Scientist: How does a helical binder hold a surface that mixes lysines and arginines with greasy side chains and loop backbone? That is the problem at this site on a DUF3253 domain-containing protein from Alphaproteobacteria.

The target is: MTAPMSEDAKKTHKPDPITERILAMIADGKSVTPQEVAQAFYKDIKTPTMSPDGWHKYLTAVRQQAIHLARLGQLEITRKGEPVDPNNFKGVVRLRKVQAPLP

The starting minibinder, 94 residues long, is: SDYEEFLKIIDKLEDIVDEIKDNLEKIDSKIDKFLDENFDELKEIVEKYYGLENISDETAKAIINAELLAPIDKVIAKIFNTLFKILEILDALQ

Modelled complex:
Amino acid sequence: MTAPMSEDAKKTHKPDPITERILAMIADGKSVTPQEVAQAFYKDIKTPTMSPDGWHKYLTAVRQQAIHLARLGQLEITRKGEPVDPNNFKGVVRLRKVQAPLP
Amino acid sequence: SDYEEFLKIIDKLEDIVDEIKDNLEKIDSKIDKFLDENFDELKEIVEKYYGLENISDETAKAIINAELLAPIDKVIAKIFNTLFKILEILDALQ
Repeated sequence: MTAPMSEDAKKTHKPDPITERILAMIADGKSVTPQEVAQAFYKDIKTPTMSPDGWHKYLTAVRQQAIHLARLGQLEITRKGEPVDPNNFKGVVRLRKVQAPLP
Repeated sequence: SDYEEFLKIIDKLEDIVDEIKDNLEKIDSKIDKFLDENFDELKEIVEKYYGLENISDETAKAIINAELLAPIDKVIAKIFNTLFKILEILDALQ
């Protein structure tokens, strides 16, 4: 066994699968809801023996990952098209790519 | 004004619906924890009810998921869908 964690690991562990799904879903500029992310992620992982309607079990994890990514500046949480404070928001929100300022 | 009072009421309703949503997410976690913590007992019940012996954990989980968790998840999914529709309506009123 080696100590492979030196330089290659300073970027930390591989992204959480939910993080990967969020970033993939917003990559082309689409805006998605946390519900849509949870449903898409559940579709990715579901096996024939899993509950058909279990997507809602991932809503908390999706929200937590979205907040984390927004704090890092890697996505925006929006309400009615405007960015909200990732530390304090409520209501219907969407997740989208960070927008460049308009000229 | 009466409009400002209306908006305050809608905002409070939105807070309540958000709290219900958060509590439902906690209930999801409690159900999963219950199933995990009581797995050995549930497996034994499944074996007795179906006349099976020494089924694998994977087989027991499949039966528990199909017979117990799936109906629960279906109801919870409907509740979430309703809560999201209510939140959209409350947002539209503001």

Colleague: All the structures and binding effects here are computed predictions, not laboratory measurements. Each candidate makes replacements in the running best, initially this starting binder.

Scientist: With Ala70Leu and Glu88Gln, would the binder lose grip?

Colleague: Yes, its predicted grip loosens. Both sit on helix 2. Leu70 rests against target Ser51, which alanine only grazed, while Gln88 eases away from target Val92. Binder Ala62 and Asn65 lose their hold on target Thr49, so the larger leucine may displace that loop.

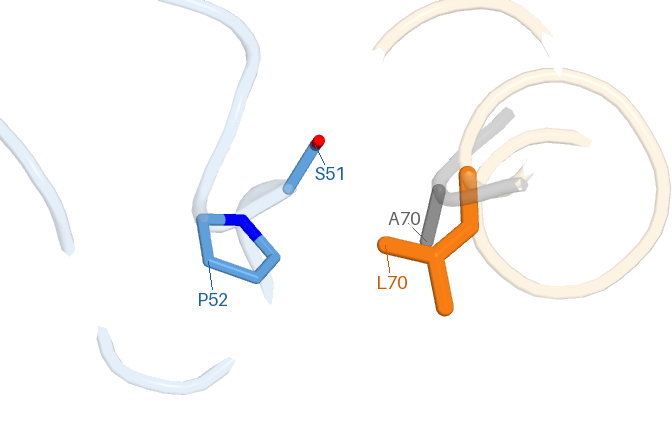
Ala70Leu beside target Ser51 and Pro52, with the old side chain gray, the new one orange and target residues blue. Only one of the repeated predictions is pictured each time, with dashes for its possible hydrogen bonds; the text goes by what most predictions agree on, which may be fewer bonds.

Scientist: Assume Asp28Asn and Ala70Glu are introduced. Is binding predicted to drop?

Colleague: Yes, it is predicted to drop. On helix 1, Asn28 keeps the hydrogen bond to target His56, but binder Asp32 loses its salt bridge to target Lys57. Glu70 presses on target Ser51 and Pro52. Either the lost charge at 28 or the added bulk at 70 could be responsible.

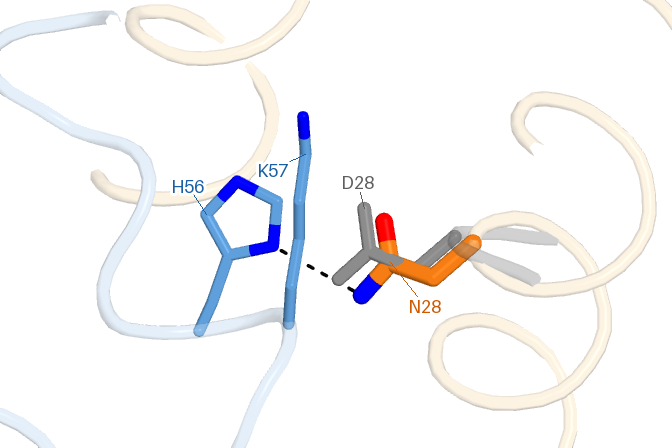
Asp28Asn beside target His56 and Lys57.

Scientist: What is expected of Glu25Gln with Asp28Lys, relative to the running best?

Colleague: Binding is expected to be greatly impaired. These helix 1 acids originally hydrogen-bond to target Thr60 and His56, respectively. The candidate cannot be placed reliably, but a lysine facing target Lys57 plausibly brings repulsion.

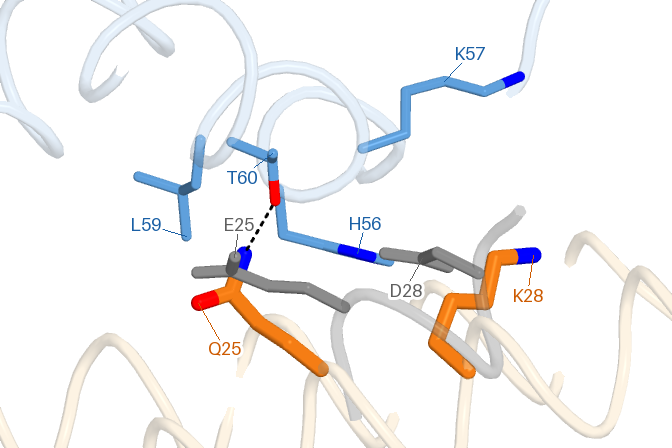
Glu25Gln and Asp28Lys near target His56, Lys57, Leu59 and Thr60.

Scientist: Is it true that Asp11Tyr with Ala77Asn is predicted to bind more poorly?

Colleague: Yes, far more poorly in the prediction. Asp11 on helix 1 had paired with target Lys90, and Ala77 on helix 2 lay against target Trp55. The new arrangement is uncertain, though a larger, polar asparagine may fit badly against that ring.

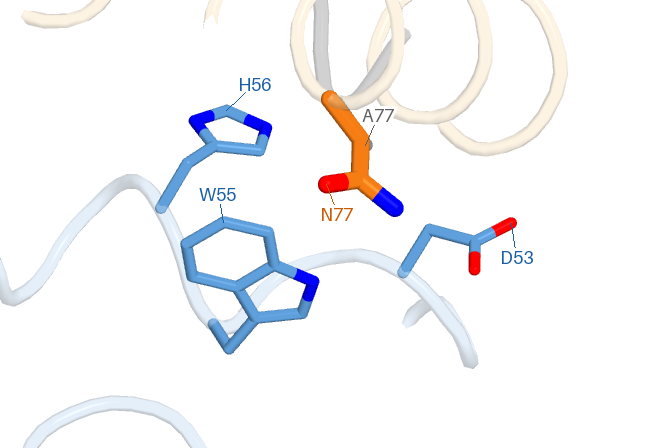
Ala77Asn near target Asp53, Trp55 and His56.

Scientist: Would Glu25Ala with Asp73Phe loosen the grip?

Colleague: Yes, the modelled grip loosens sharply, with no dependable bound structure. Asp73, on helix 2, hydrogen-bonds to target Ser51, has a backbone hydrogen bond with target His56 and pairs with target Lys57. Phenylalanine cannot supply that side chain's polar chemistry, nor can Ala25 keep the bond to target Thr60.

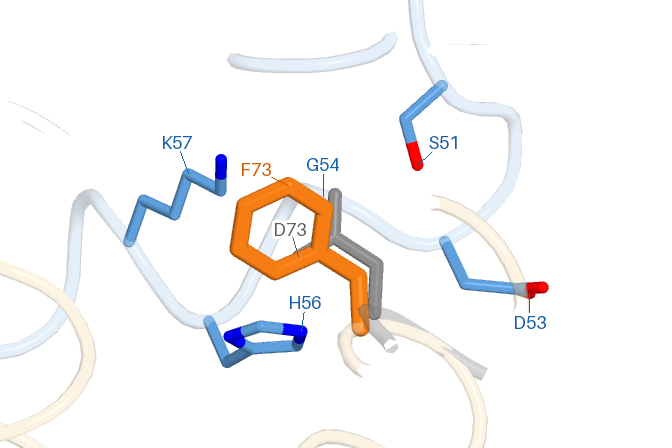
Asp73Phe, laid onto the earlier design's pose, among target Ser51, Asp53, Gly54, His56 and Lys57.

Scientist: Suppose Leu69Glu and Phe84Gln go in. Does predicted binding fall?

Colleague: No, it is predicted to stay about level. On helix 2, position 69 trades packing against target Ser51 and Lys57 for a salt bridge with that lysine. Gln84 gives up most of phenylalanine's contact with target Gln35, Trp55 and Leu59, while binder Phe80 picks up the tryptophan. Gains may offset losses, and the starting design stays.

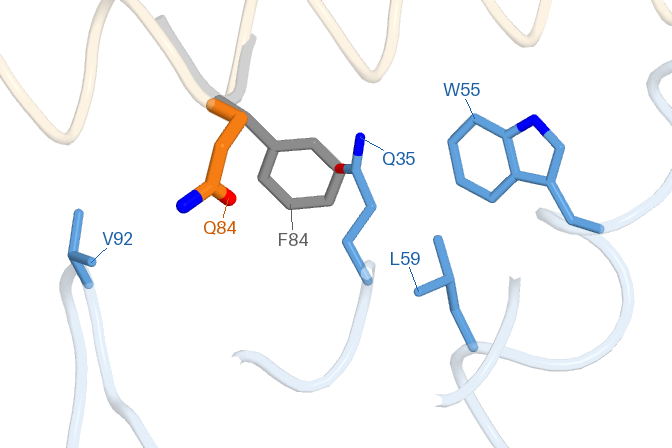
Phe84Gln near target Gln35, Trp55, Leu59 and Val92.

Scientist: How should Glu14Lys with Asp73Asn compare with the running best?

Colleague: Predicted binding is much weaker, and the placement is unresolved. Glu14 on helix 1 had a salt bridge to target Arg79, which lysine cannot make. Asn73 keeps aspartate's shape but lacks its charge for target Lys57. Lost attraction is a reasonable inference, at either position or both.

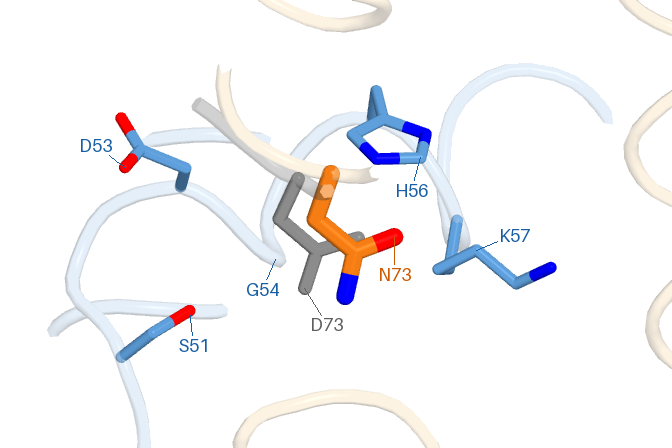
Asp73Asn among target Ser51, Asp53, Gly54, His56 and Lys57.

Scientist: Is it fair to expect poorer binding from Ala66Ile with Ala92Asp?

Colleague: No, it is predicted to bind far more strongly, and becomes the running best. Neither helix 2 alanine had a lasting contact. Ile66 now reaches target Thr49, and binder Asp28 gains a salt bridge to target Lys57, although some packing by binder Asp73 and Glu88 goes. Asp92 has no steady partner, but its charge may suit this basic site. Neither replacement can take the credit alone.

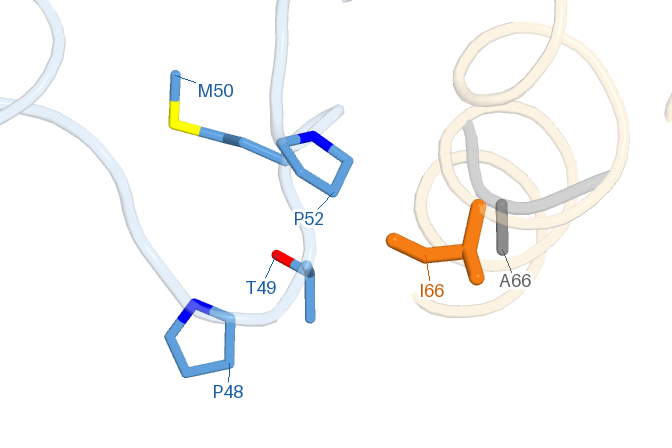
Ala66Ile beside target Pro48, Thr49, Met50 and Pro52.

Scientist: If Asp28Phe and Phe80Tyr are added to that design, does it lose grip?

Colleague: Yes, its computed grip loosens greatly. Phe28 still touches target His56 and Lys57, but without aspartate's hydrogen bond and salt bridge, and binder Glu25 loses its pairing with target Arg63. On helix 2, Tyr80 keeps target His56 and Leu59 and adds Trp55. The extra packing apparently cannot make up for the polar losses.

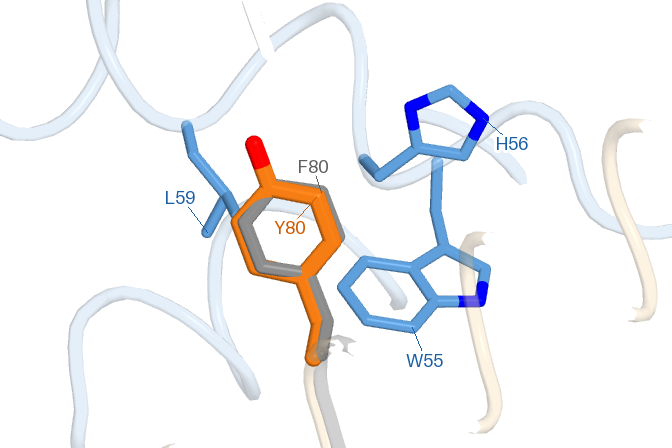
Phe80Tyr beside target Trp55, His56 and Leu59.

Scientist: Assume Asp15Glu and Glu25Gln instead. Is a drop predicted?

Colleague: Yes, predicted binding drops. On helix 1, the longer Glu15 loses the salt bridge to target Lys90 despite keeping its charge. Gln25 stays against target Leu59 but gives up the hydrogen bond to target Thr60 and the salt bridge to target Arg63. Both reach and charge may matter.

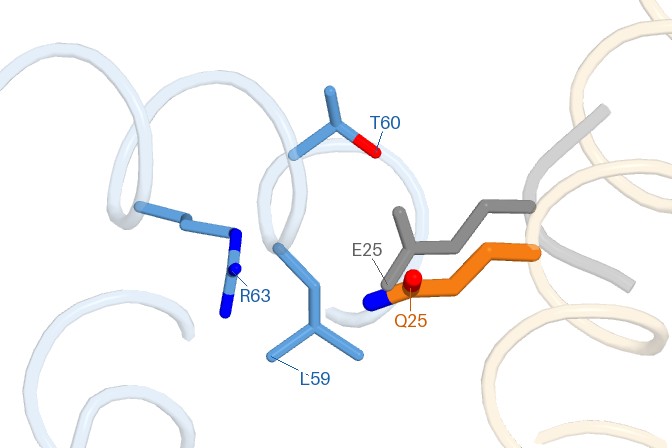
Glu25Gln beside target Leu59, Thr60 and Arg63.

Scientist: What is the expected outcome of Asp11Phe with Ile66Arg?

Colleague: Binding is expected to be comparable, so the running best stays. Position 11 loses its salt bridge to target Lys90 and position 66 its contact with target Thr49, while binder Gln94 gains a hydrogen bond to target Arg79. Neither lost contact seems indispensable, which cautions against attributing the earlier gain to isoleucine's packing.

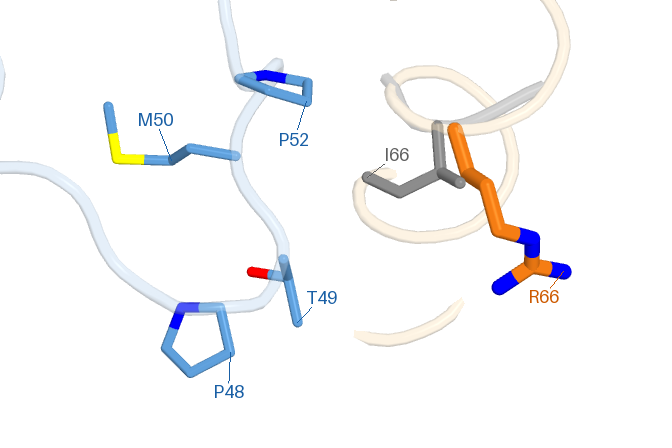
Ile66Arg near target Pro48, Thr49, Met50 and Pro52.

Scientist: Is it true that Glu88Gln with Gln94Met binds more poorly in the predictions?

Colleague: No, predicted binding is comparable, and neither is kept. Before and after, position 88 only brushes target Val92, and position 94, at the binder's tail, skims target Arg79 and Lys80. Such marginal contacts probably offer little to lose.

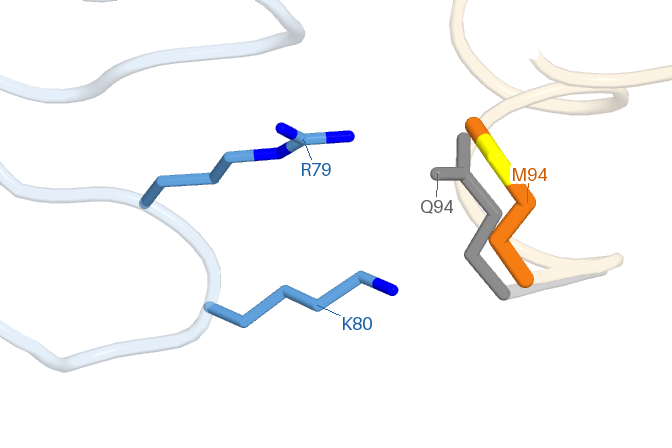
Gln94Met near target Arg79 and Lys80.

Scientist: Would a candidate carrying Asp73Glu and Gln94Leu lose grip?

Colleague: Yes, its predicted grip weakens. Glu73 preserves aspartate's polar bonds, and Leu94 adds a backbone hydrogen bond with target Lys80. However, binder Asp28 loses its salt bridge to target Lys57. The longer Glu73 now leans on that lysine and may disturb how the acids share it.

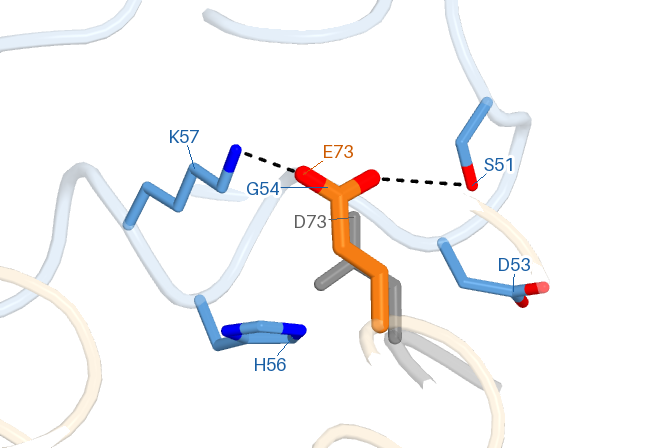
Asp73Glu among target Ser51, Asp53, Gly54, His56 and Lys57.

Scientist: With Ile66Tyr and Leu69Tyr, is binding predicted to fall?

Colleague: Yes, it is predicted to fall steeply. Tyr66 loses target Thr49, and position 69 shifts from target Ser51 to Lys57, whose salt bridge with binder Asp28 disappears. Two large rings may be hard to accommodate beside this target loop.

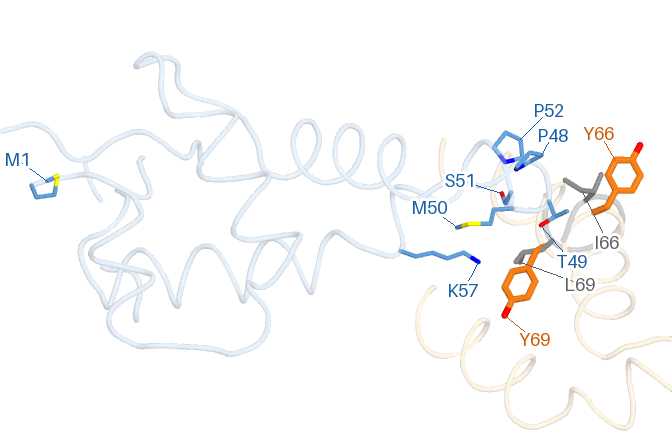
Leu69Tyr and Ile66Tyr with target residues including Thr49, Ser51 and Lys57.

Scientist: What is expected for Asn65Leu with Glu88Phe?

Colleague: Expected binding is greatly impaired. On helix 2, Leu65 exchanges a hydrogen bond to the target's Thr49 backbone for packing along Thr49, Met50 and Ser51. Phe88 settles against target Val92 and Arg94, where glutamate made little contact. Binder Ala62 leaves the loop and binder Asp28 loses its salt bridge, suggesting that added greasy surface substitutes poorly for these specific contacts.

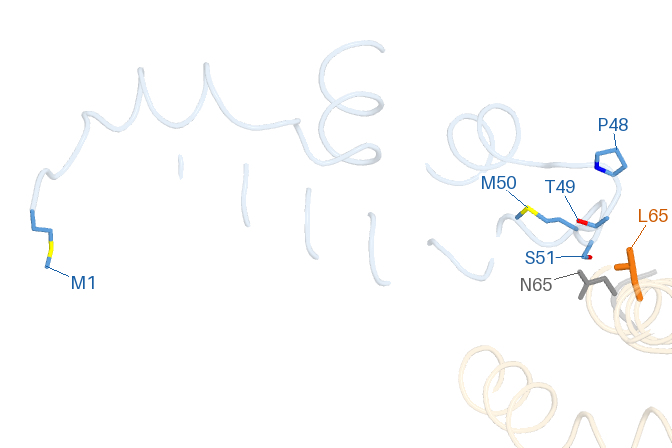
Asn65Leu with target residues including Thr49, Met50 and Ser51.

Scientist: Should I expect Asp73Lys with Phe84Trp to bind more poorly?

Colleague: Yes, it is predicted to bind far more poorly, and no trustworthy arrangement emerges. Lys73 puts a positive charge where aspartate paired with target Lys57, so repulsion is plausible. Trp84 also adds bulk where phenylalanine met target Gln35, Trp55 and Leu59, and the effects cannot be separated.

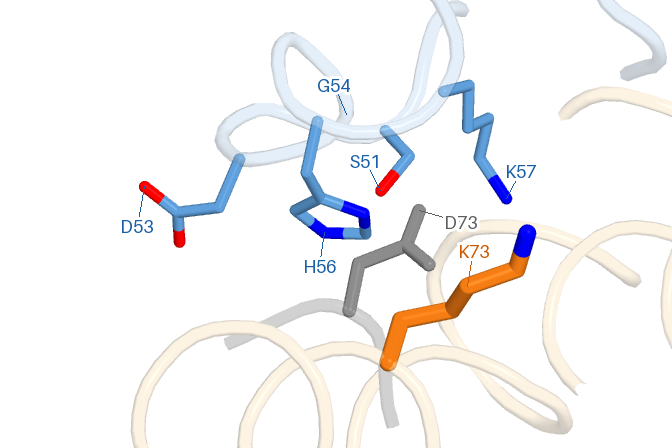
Asp73Lys, laid onto the earlier design's pose, among target Ser51, Asp53, Gly54, His56 and Lys57.

Scientist: If Glu14Leu and Glu58Lys are made, does the grip loosen?

Colleague: No, the predicted grip tightens, and both are kept. Leu14 gives up the salt bridge to target Arg79, which now hydrogen-bonds to binder Gln94, and binder Asp18 regains a hydrogen bond to the target's Gly91 backbone. Position 58, on helix 2, has no stable contact either way, so the contacts explain the gain only partly.

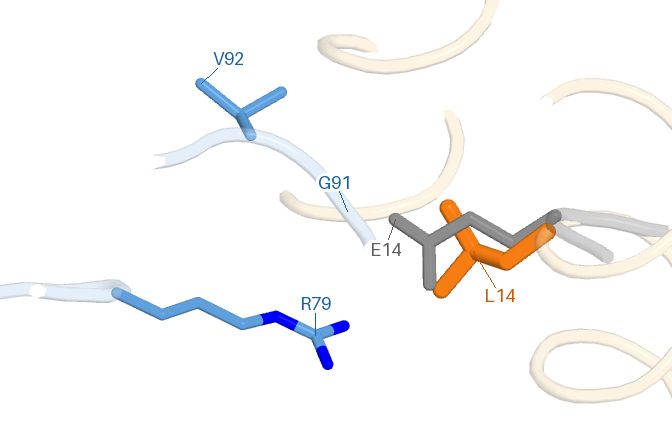
Glu14Leu near target Arg79, Gly91 and Val92.

Scientist: Which design is best overall?

Colleague: The one carrying Glu14Leu, Glu58Lys, Ala66Ile and Ala92Asp. Its interface is confidently modelled, and it is predicted to bind far better than the start.

Its sequence is: SDYEEFLKIIDKLLDIVDEIKDNLEKIDSKIDKFLDENFDELKEIVEKYYGLENISDKTAKAIINIELLAPIDKVIAKIFNTLFKILEILDDLQ

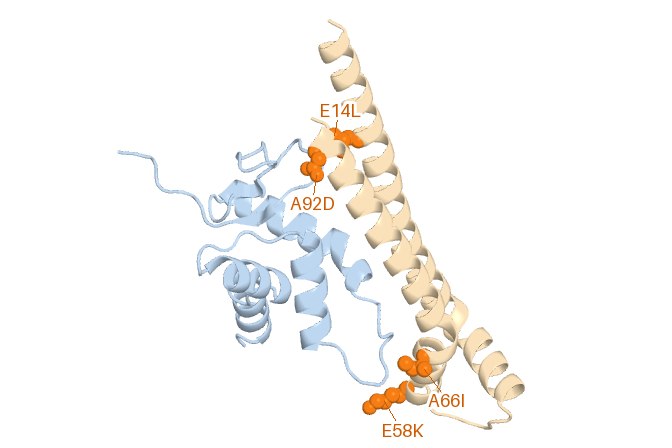
The final complex, with the target pale blue, the binder pale orange and side chains that differ from the start as orange spheres.

Scientist: So what does this target want from a binder?

Colleague: The predictions favor well-placed acids around a modest hydrophobic patch, though paired replacements make each position's role an inference. Binder Asp73 sits among target Ser51, His56 and Lys57, and every candidate replacing it fares worse, even with glutamate. The same holds for binder Glu25, facing target Thr60 and Arg63, and binder Asp28, facing target His56 and Lys57. Binder Asp15, Asp32 and Asp91 add salt bridges to target Lys90, Lys57 and Arg79, respectively, while binder Asp18 and Asn65 hydrogen-bond to loop backbone.

For packing, the favored binder sets Ile76, a small Ala77 and an aromatic Phe80 against the target's Trp55, His56 and Leu59 patch. Binder Phe84 joins them, but can give way to glutamine alongside Leu69Glu. The acids at binder positions 11 and 14 also appear negotiable.

The predictions favor keeping both retained pairs of replacements and a small side chain at binder position 70. They disfavor neutralizing or reversing the central acids, placing tyrosines at both 66 and 69, and trading the polar bonds of binder Asp28 or Asn65 for hydrophobic bulk.